A nanobody against a gammaproteobacterial addiction module antitoxin

An arginine on one of the target's helices marks this site, with a patch of hydrophobic side chains beside it and an aspartate farther along. The target is an addiction module antitoxin from Gammaproteobacteria, and the binder is a nanobody, numbered sequentially along its chain. All structures and outcomes here are computed predictions about the interface, and none has been measured.

Target sequence: MIVRYSDAFKRQLKRLSRRYRRIRSDVQPLLDQLCDGATPGDRIQVRGHVLYKVRVKNSDATRGKSGGYRIIYYLQTESERLLVAIYSKSDQGDIPHEILLEIIEQDD

Starting binder: EVKLVESGGGLVQPGGSLRLSCAASGSISSLNAIGWYRQTPGKQRDLVADIFLGFLTSYGDSVKGRFTISRDNTKNTVYLQMNSLKPEDTAVYYCYGQRTSTVDYWGQGTQVTVSS

Here is the predicted structure of the unmutated complex.
Amino acid sequence: MIVRYSDAFKRQLKRLSRRYRRIRSDVQPLLDQLCDGATPGDRIQVRGHVLYKVRVKNSDATRGKSGGYRIIYYLQTESERLLVAIYSKSDQGDIPHEILLEIIEQDD
Amino acid sequence: EVKLVESGGGLVQPGGSLRLSCAASGSISSLNAIGWYRQTPGKQRDLVADIFLGFLTSYGDSVKGRFTISRDNTKNTVYLQMNSLKPEDTAVYYCYGQRTSTVDYWGQGTQVTVSS
């Protein structure tokens, strides 16, 4: 299984990593699952595309209760998974579907 | 399976430079992290530098500003450029790769000695 990363995801992960030191260990289990072919998370239908949203614990969050990362990914092919976006619910609300579509279209 | 082989170690004077290479026998693009640890006798291995997911670099506090990690995917190789070397940098340097939370790989190590 091949896991790829959008430009948006890379920028978001880099920004979050400056604030949250444990983000690498927090996201690693999801990366393991995707590499193994699992499709964790809730399905999101966005204009004919099926994406997945996964809640990932943020070990650095002082509250921890409603905090946490959200990771959006997309099954590009039978053997490829695209990580579309990552954000912390402590910092912002959900990403608009229009933005998710733009990220997918830019990473063909 | 990935096999990691280090090279470029040796003896260098304080203030000098060395470049370590780590050649991988398997694809380094399959690794979530690849980089360098170092160990002095009787101590645990310490992170020197690594690259996470191919783009996110991290450095140990004692080497920031002096060492630079890079990789060449076409040569399947990771490099550590070490500048302004100090006697405290003397150690065995190990190439390290992580594919999953529980699967990792270590090279055999290369000795770096900084001494006048």

That arginine is Arg24. In the starting model it forms a salt bridge with binder Asp50 and a hydrogen bond with binder Ser58, both in CDR2. The same loop lays Phe52, Leu53, Phe55 and Leu56 against the target, while Ser101 in CDR3 hydrogen bonds to target Asp32. Each mutant is built on the best design so far, the baseline, and compared with it.

If Gln98 in CDR3 is changed to Glu, predicted binding is severely compromised. The glutamine only grazes target Gln28, and the mutant has no reliable docked position. Glutamate keeps the shape but trades a hydrogen bond donor for a negative charge, which may be costly in a partly enclosed spot. So light a contact does not itself explain the size of the loss.

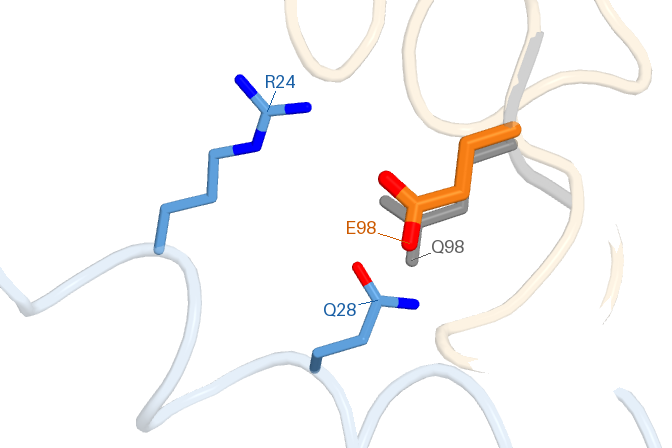
Gln98 to Glu near target Arg24 and Gln28, with the old side chain gray, the new one orange and the target's residues blue. Only one of the repeated predictions is pictured each time, with dashes for its possible hydrogen bonds; only those that persist from model to model count as bonds in the text.

The mutant combining Asp50 to Tyr and Leu53 to Phe, both in CDR2, is predicted to bind far less strongly than the baseline. Asp50 pairs with target Arg24, and Leu53 rests against target Tyr5 and Leu31; after the substitutions, no convincing complex forms. Tyrosine cannot make the salt bridge and phenylalanine may crowd the leucine's space, but either or both could be responsible.

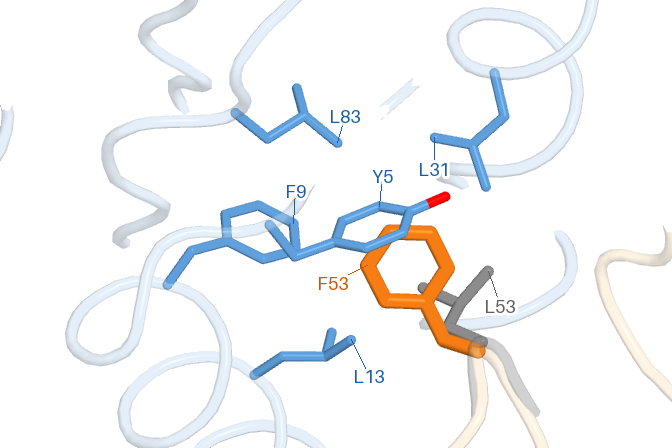
Leu53 to Phe, overlaid on the baseline pose, with target Tyr5, Phe9, Leu13, Leu31 and Leu83.

With Phe52 to Glu in CDR2, the computed verdict is a large impairment. The ring lies against target Arg24 and Val27, and the mutant's placement is uncertain. A carboxylate might seem a good partner for arginine, but Asp50 already fills that role, and this position probably needs nonpolar surface.

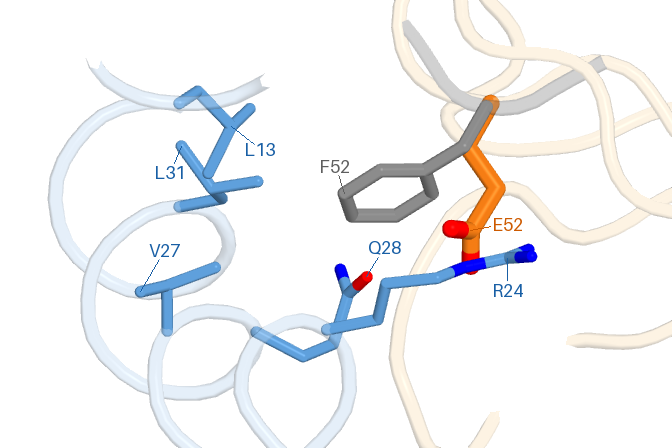
Phe52 to Glu, overlaid on the baseline pose, with target Leu13, Arg24, Val27, Gln28 and Leu31.

Once Thr100 in CDR3 becomes Leu, predicted affinity is lower. Threonine brushes target Gln28 and Asp32, and leucine brushes only Asp32. The larger hydrophobic side chain apparently finds nothing useful to cover among these polar neighbours.

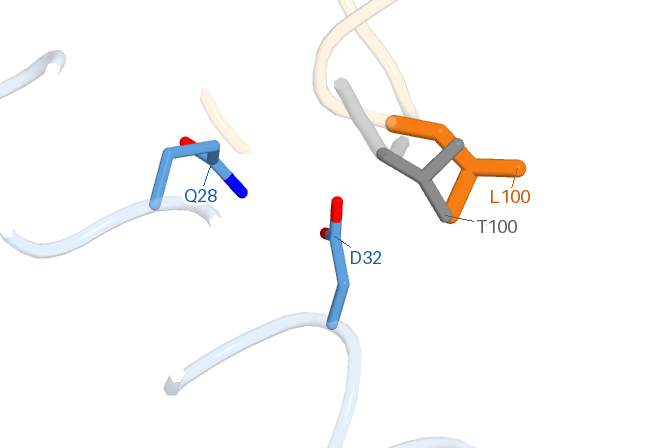
Thr100 to Leu beside target Gln28 and Asp32.

Ser101 to Gln, in CDR3, leaves modelled affinity about level with the baseline. Serine hydrogen bonds to target Asp32 through both backbone and side chain. Glutamine keeps the backbone bond, loses the other, and reaches across target Gln28 and Pro29. The trade seems to be even, and Ser101 stays.

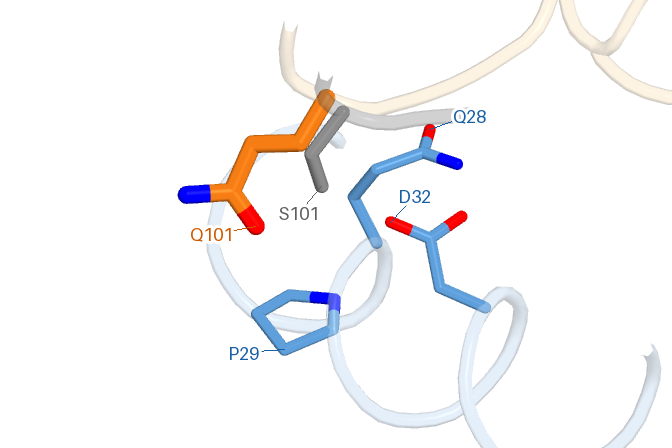
Ser101 to Gln with target Gln28, Pro29 and Asp32.

For Phe55 to Arg in CDR2, we would expect much weaker binding. The phenylalanine sits against target Lys10 and Leu13, whereas the arginine mutant finds no dependable pose. This stretch of target helix also carries Arg11 and Lys14, so a further positive charge is probably repelled. The starting design remains the baseline.

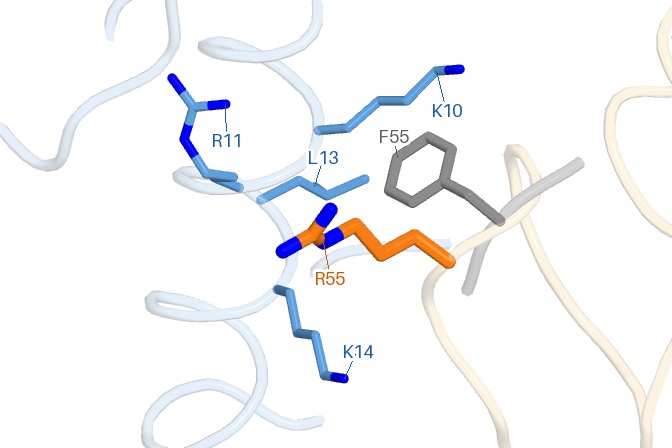
Phe55 to Arg with target Lys10, Arg11, Leu13 and Lys14.

If Ala33 to Val in CDR1 and Ser101 to Arg in CDR3 are made together, predicted binding improves. Alanine skims target Arg24, and valine skims Gln28 as well. Arg101 keeps the backbone hydrogen bond to target Asp32, adds a salt bridge to it, and lies along Gln28, Pro29 and Asp32. Elsewhere, binder Phe52 gains packing and binder Gln98 a hydrogen bond with target Gln28, which binder Asn32 no longer leans on, and binder Phe55 reaches target Lys14. The salt bridge is an attractive explanation, but the two substitutions cannot be separated here. Both go into the new baseline.

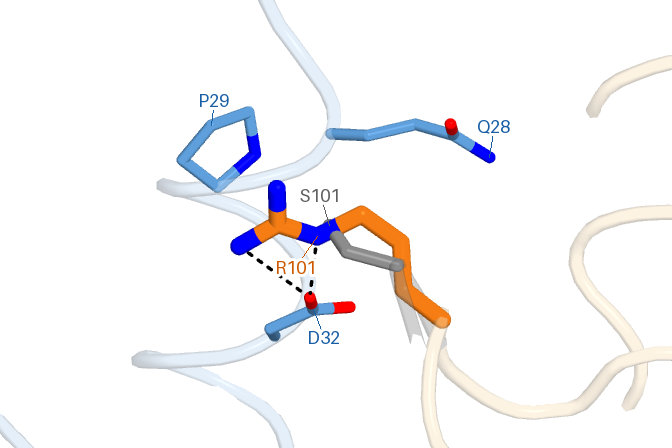
Ser101 to Arg with target Gln28, Pro29 and Asp32.

The mutant carrying Leu53 to Thr in CDR2 and Arg99 to Gly in CDR3 appears, in the prediction, to bind far less strongly. It cannot be placed with confidence. Leu53 covers target Tyr5 and Leu31, which a shorter, more polar threonine would probably do poorly. Arg99 only grazes target Cys35, though glycine could loosen its loop. The loss cannot be assigned to either alone.

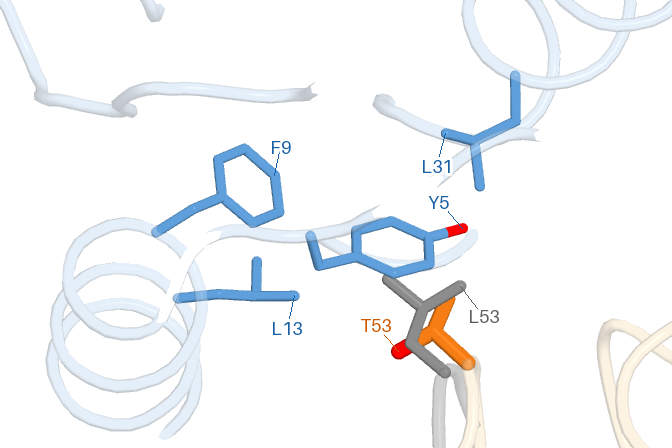
Leu53 to Thr with target Tyr5, Phe9, Leu13 and Leu31.

When Asn32 in CDR1 is replaced by Ile, the computed verdict is essentially no change. In this baseline the asparagine hydrogen bonds to target Tyr5. Isoleucine gives that up for glancing contacts with target Gln28, Leu31 and Asp32, while binder Phe52 slips off Gln28 and Phe55 off Lys14. These contacts seem dispensable or compensated, but with no gain Asn32 is kept.

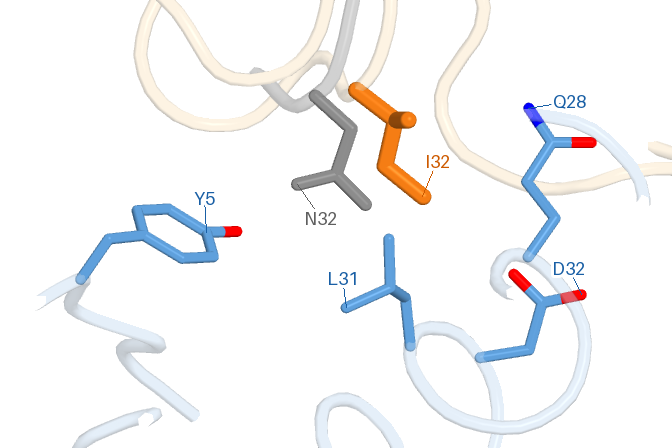
Asn32 to Ile with target Tyr5, Gln28, Leu31 and Asp32.

Once Phe52 to Glu is introduced into the current baseline, predicted affinity is lower. The ring here contacts target Arg24, Gln28 and Leu31. The mutant docks differently, with Glu52 against target Ala8 and Arg11, making a salt bridge to Arg11 and a hydrogen bond to Gln12. Those interactions belong to another pose and do not appear to repay the loss of the aromatic packing.

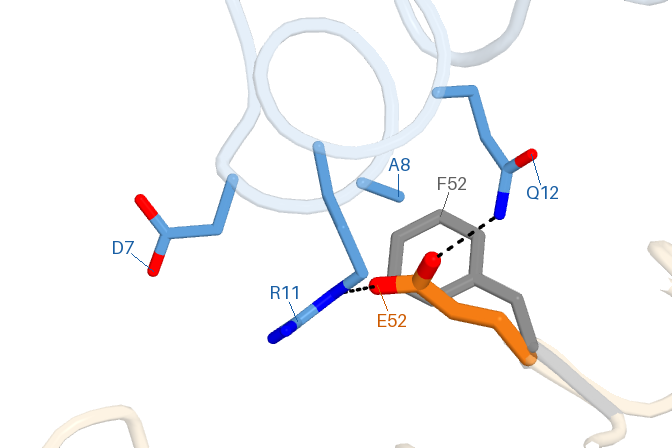
Phe52 to Glu, with the old binder overlaid on the new pose, near target Asp7, Ala8, Arg11 and Gln12.

Phe55 to Val, in CDR2, raises modelled affinity above the baseline. Phenylalanine spans target Lys10, Leu13 and Lys14; valine keeps only Lys10, but binder Leu53 now reaches Leu13. A smaller side chain may let the loop settle better while, unlike arginine, adding no charge beside the lysines. Val55 is carried forward.

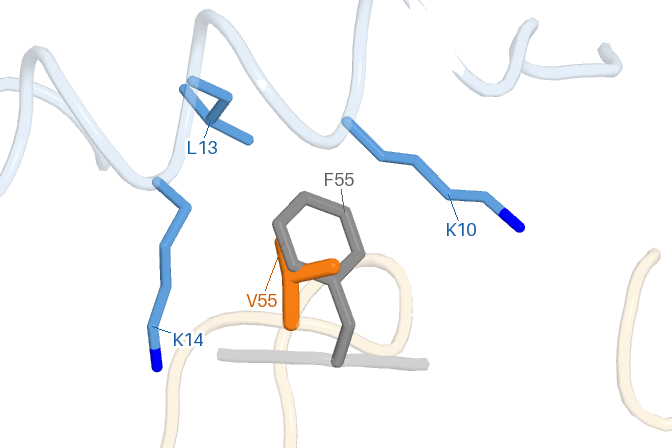
Phe55 to Val with target Lys10, Leu13 and Lys14.

For Ser29 to Pro in CDR1 together with Leu56 to His in CDR2, we would expect weaker binding. Ser29 just reaches target Val3, and proline makes no lasting contact. Leu56 lies across target Leu13, Lys14 and Ser17, of which histidine retains only Ser17, although binder Val55 picks up Lys14. Lost hydrophobic cover is a plausible cause, but proline may also disturb its loop.

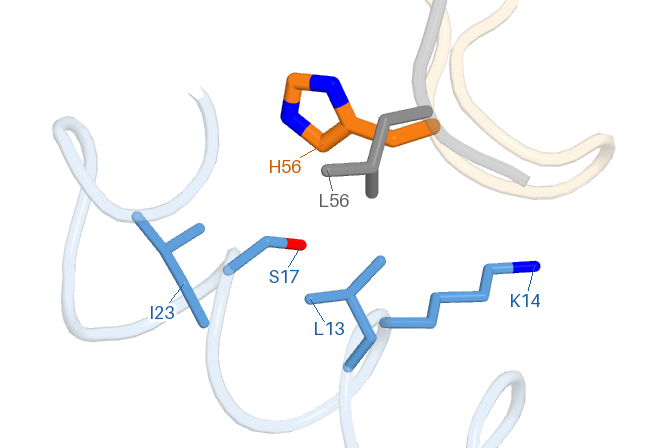
Leu56 to His with target Leu13, Lys14, Ser17 and Ile23.

If Ser30 in CDR1 is changed to Arg, predicted binding improves. Serine has no persistent partner, while arginine reaches Ile2 on the target's N-terminal strand. No salt bridge appears, so the benefit probably comes from the long side chain extending the packed surface. Arg30 joins the baseline.

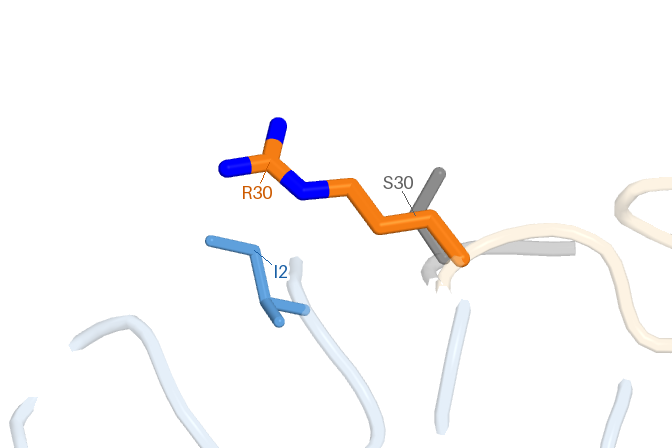
Ser30 to Arg with target Ile2.

The Arg99 to Phe mutant, in CDR3, is predicted to bind less strongly than the baseline. The arginine now hydrogen bonds to the backbone of target Met1. Phenylalanine has no side-chain donor and holds no stable contact, and binder Arg30 also comes away from Ile2. The hold on the target's N-terminus seems to loosen as a whole.

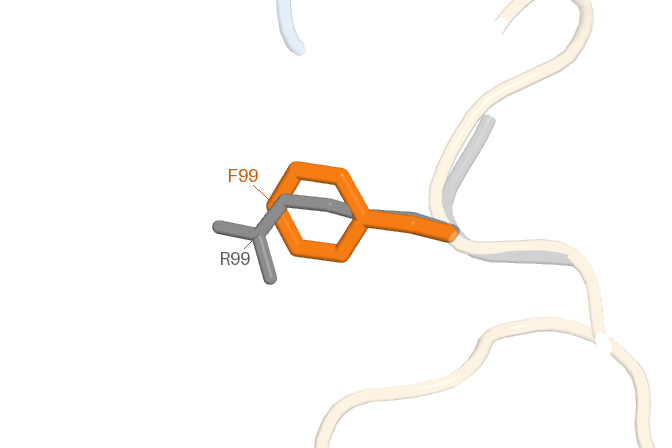
Arg99 to Phe, with the old binder overlaid on the new pose and no target residue close enough to draw.

With Arg101 to Met in CDR3, the computed verdict is a severe impairment. Methionine still lies against target Gln28 and Asp32 and keeps the backbone hydrogen bond, but the salt bridge to Asp32 and the contact with Pro29 are gone. Since both side chains are long and flexible, this points to the arginine's charged tip as important in this design.

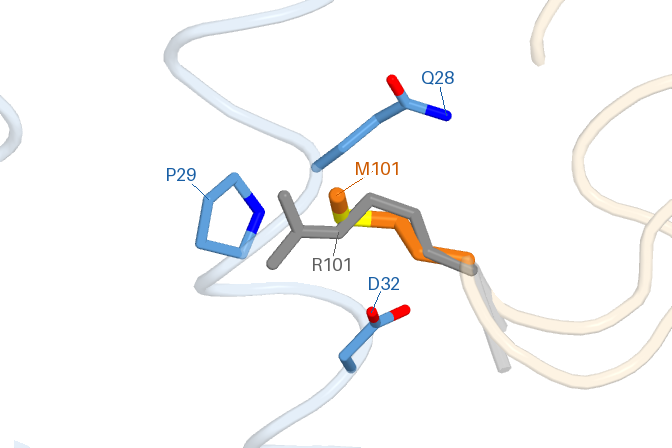
Arg101 to Met with target Gln28, Pro29 and Asp32.

Once Leu56 in CDR2 becomes Phe, predicted affinity is lower. The ring keeps target Leu13 and Ser17 and exchanges Lys14 for Arg24. Binder Val55 gains Leu13 and Lys14, but binder Phe52 loses Leu13. The extra bulk seems to rearrange its neighbours unfavorably, and, as in the histidine mutant, a ring does not reproduce leucine's fit.

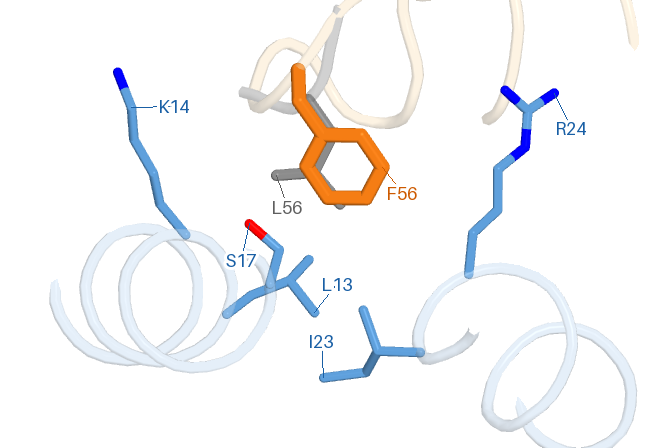
Leu56 to Phe with target Leu13, Lys14, Ser17, Ile23 and Arg24.

Arg101 to Phe, in CDR3, drops modelled affinity far below the baseline. The salt bridge, backbone hydrogen bond and packing around target Asp32 all disappear, and the ring lies against target Cys35 and Asp36 instead. Binder Arg30 leaves Ile2, and binder Phe52 leaves Leu13 and Gln28. Like methionine, phenylalanine offers the aspartate no side-chain partner, and here the disturbance spreads across the interface.

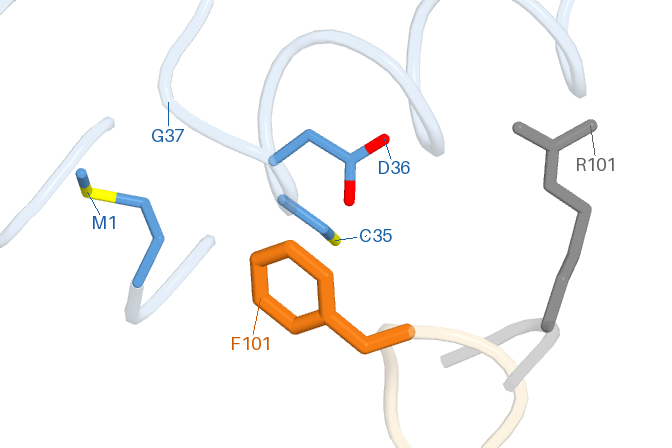
Arg101 to Phe, with the old binder overlaid on the new pose, near target Met1, Cys35, Asp36 and Gly37.

The best design therefore carries Ser30 to Arg, Ala33 to Val, Phe55 to Val and Ser101 to Arg. Its interface is modelled with confidence, and it is predicted to bind far better than the starting nanobody.

Final binder: EVKLVESGGGLVQPGGSLRLSCAASGSISRLNVIGWYRQTPGKQRDLVADIFLGVLTSYGDSVKGRFTISRDNTKNTVYLQMNSLKPEDTAVYYCYGQRTRTVDYWGQGTQVTVSS

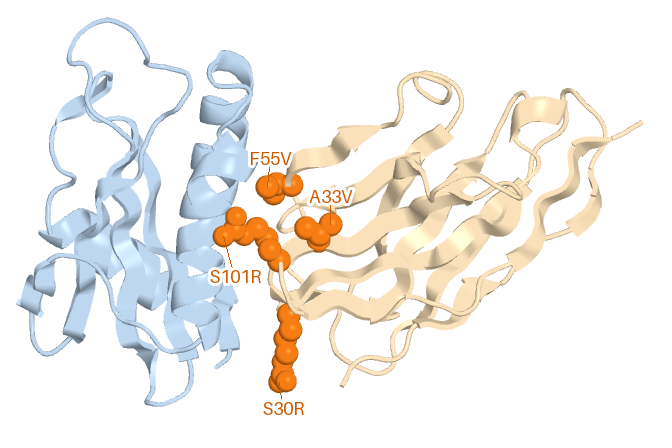
The whole final complex, with the target pale blue, the binder pale orange and the side chains that differ from the start as orange spheres.

For this target, the predictions favor a hydrophobic CDR2 supported by complementary charges. Binder Phe52 is central, covering target Leu13, Arg24, Val27, Gln28 and Leu31. Around it they favor leucine at 56 and a small, uncharged valine at 55. Leu53 against target Tyr5 and Leu31, and Asp50 against target Arg24, are worth keeping, although each was changed only alongside another residue, as was position 33.

In CDR3 they favor arginine at 101, paired with target Asp32, and the polar Gln98 and Thr100. Toward the target's N-terminus, arginines at 30 and 99 reach Ile2 and the Met1 backbone, while position 32 accepts asparagine or isoleucine. They disfavor glutamate at 52 or 98, arginine at 55 beside the target's lysines, a bulky ring at 56, and hydrophobic replacements at 99, 100 or 101.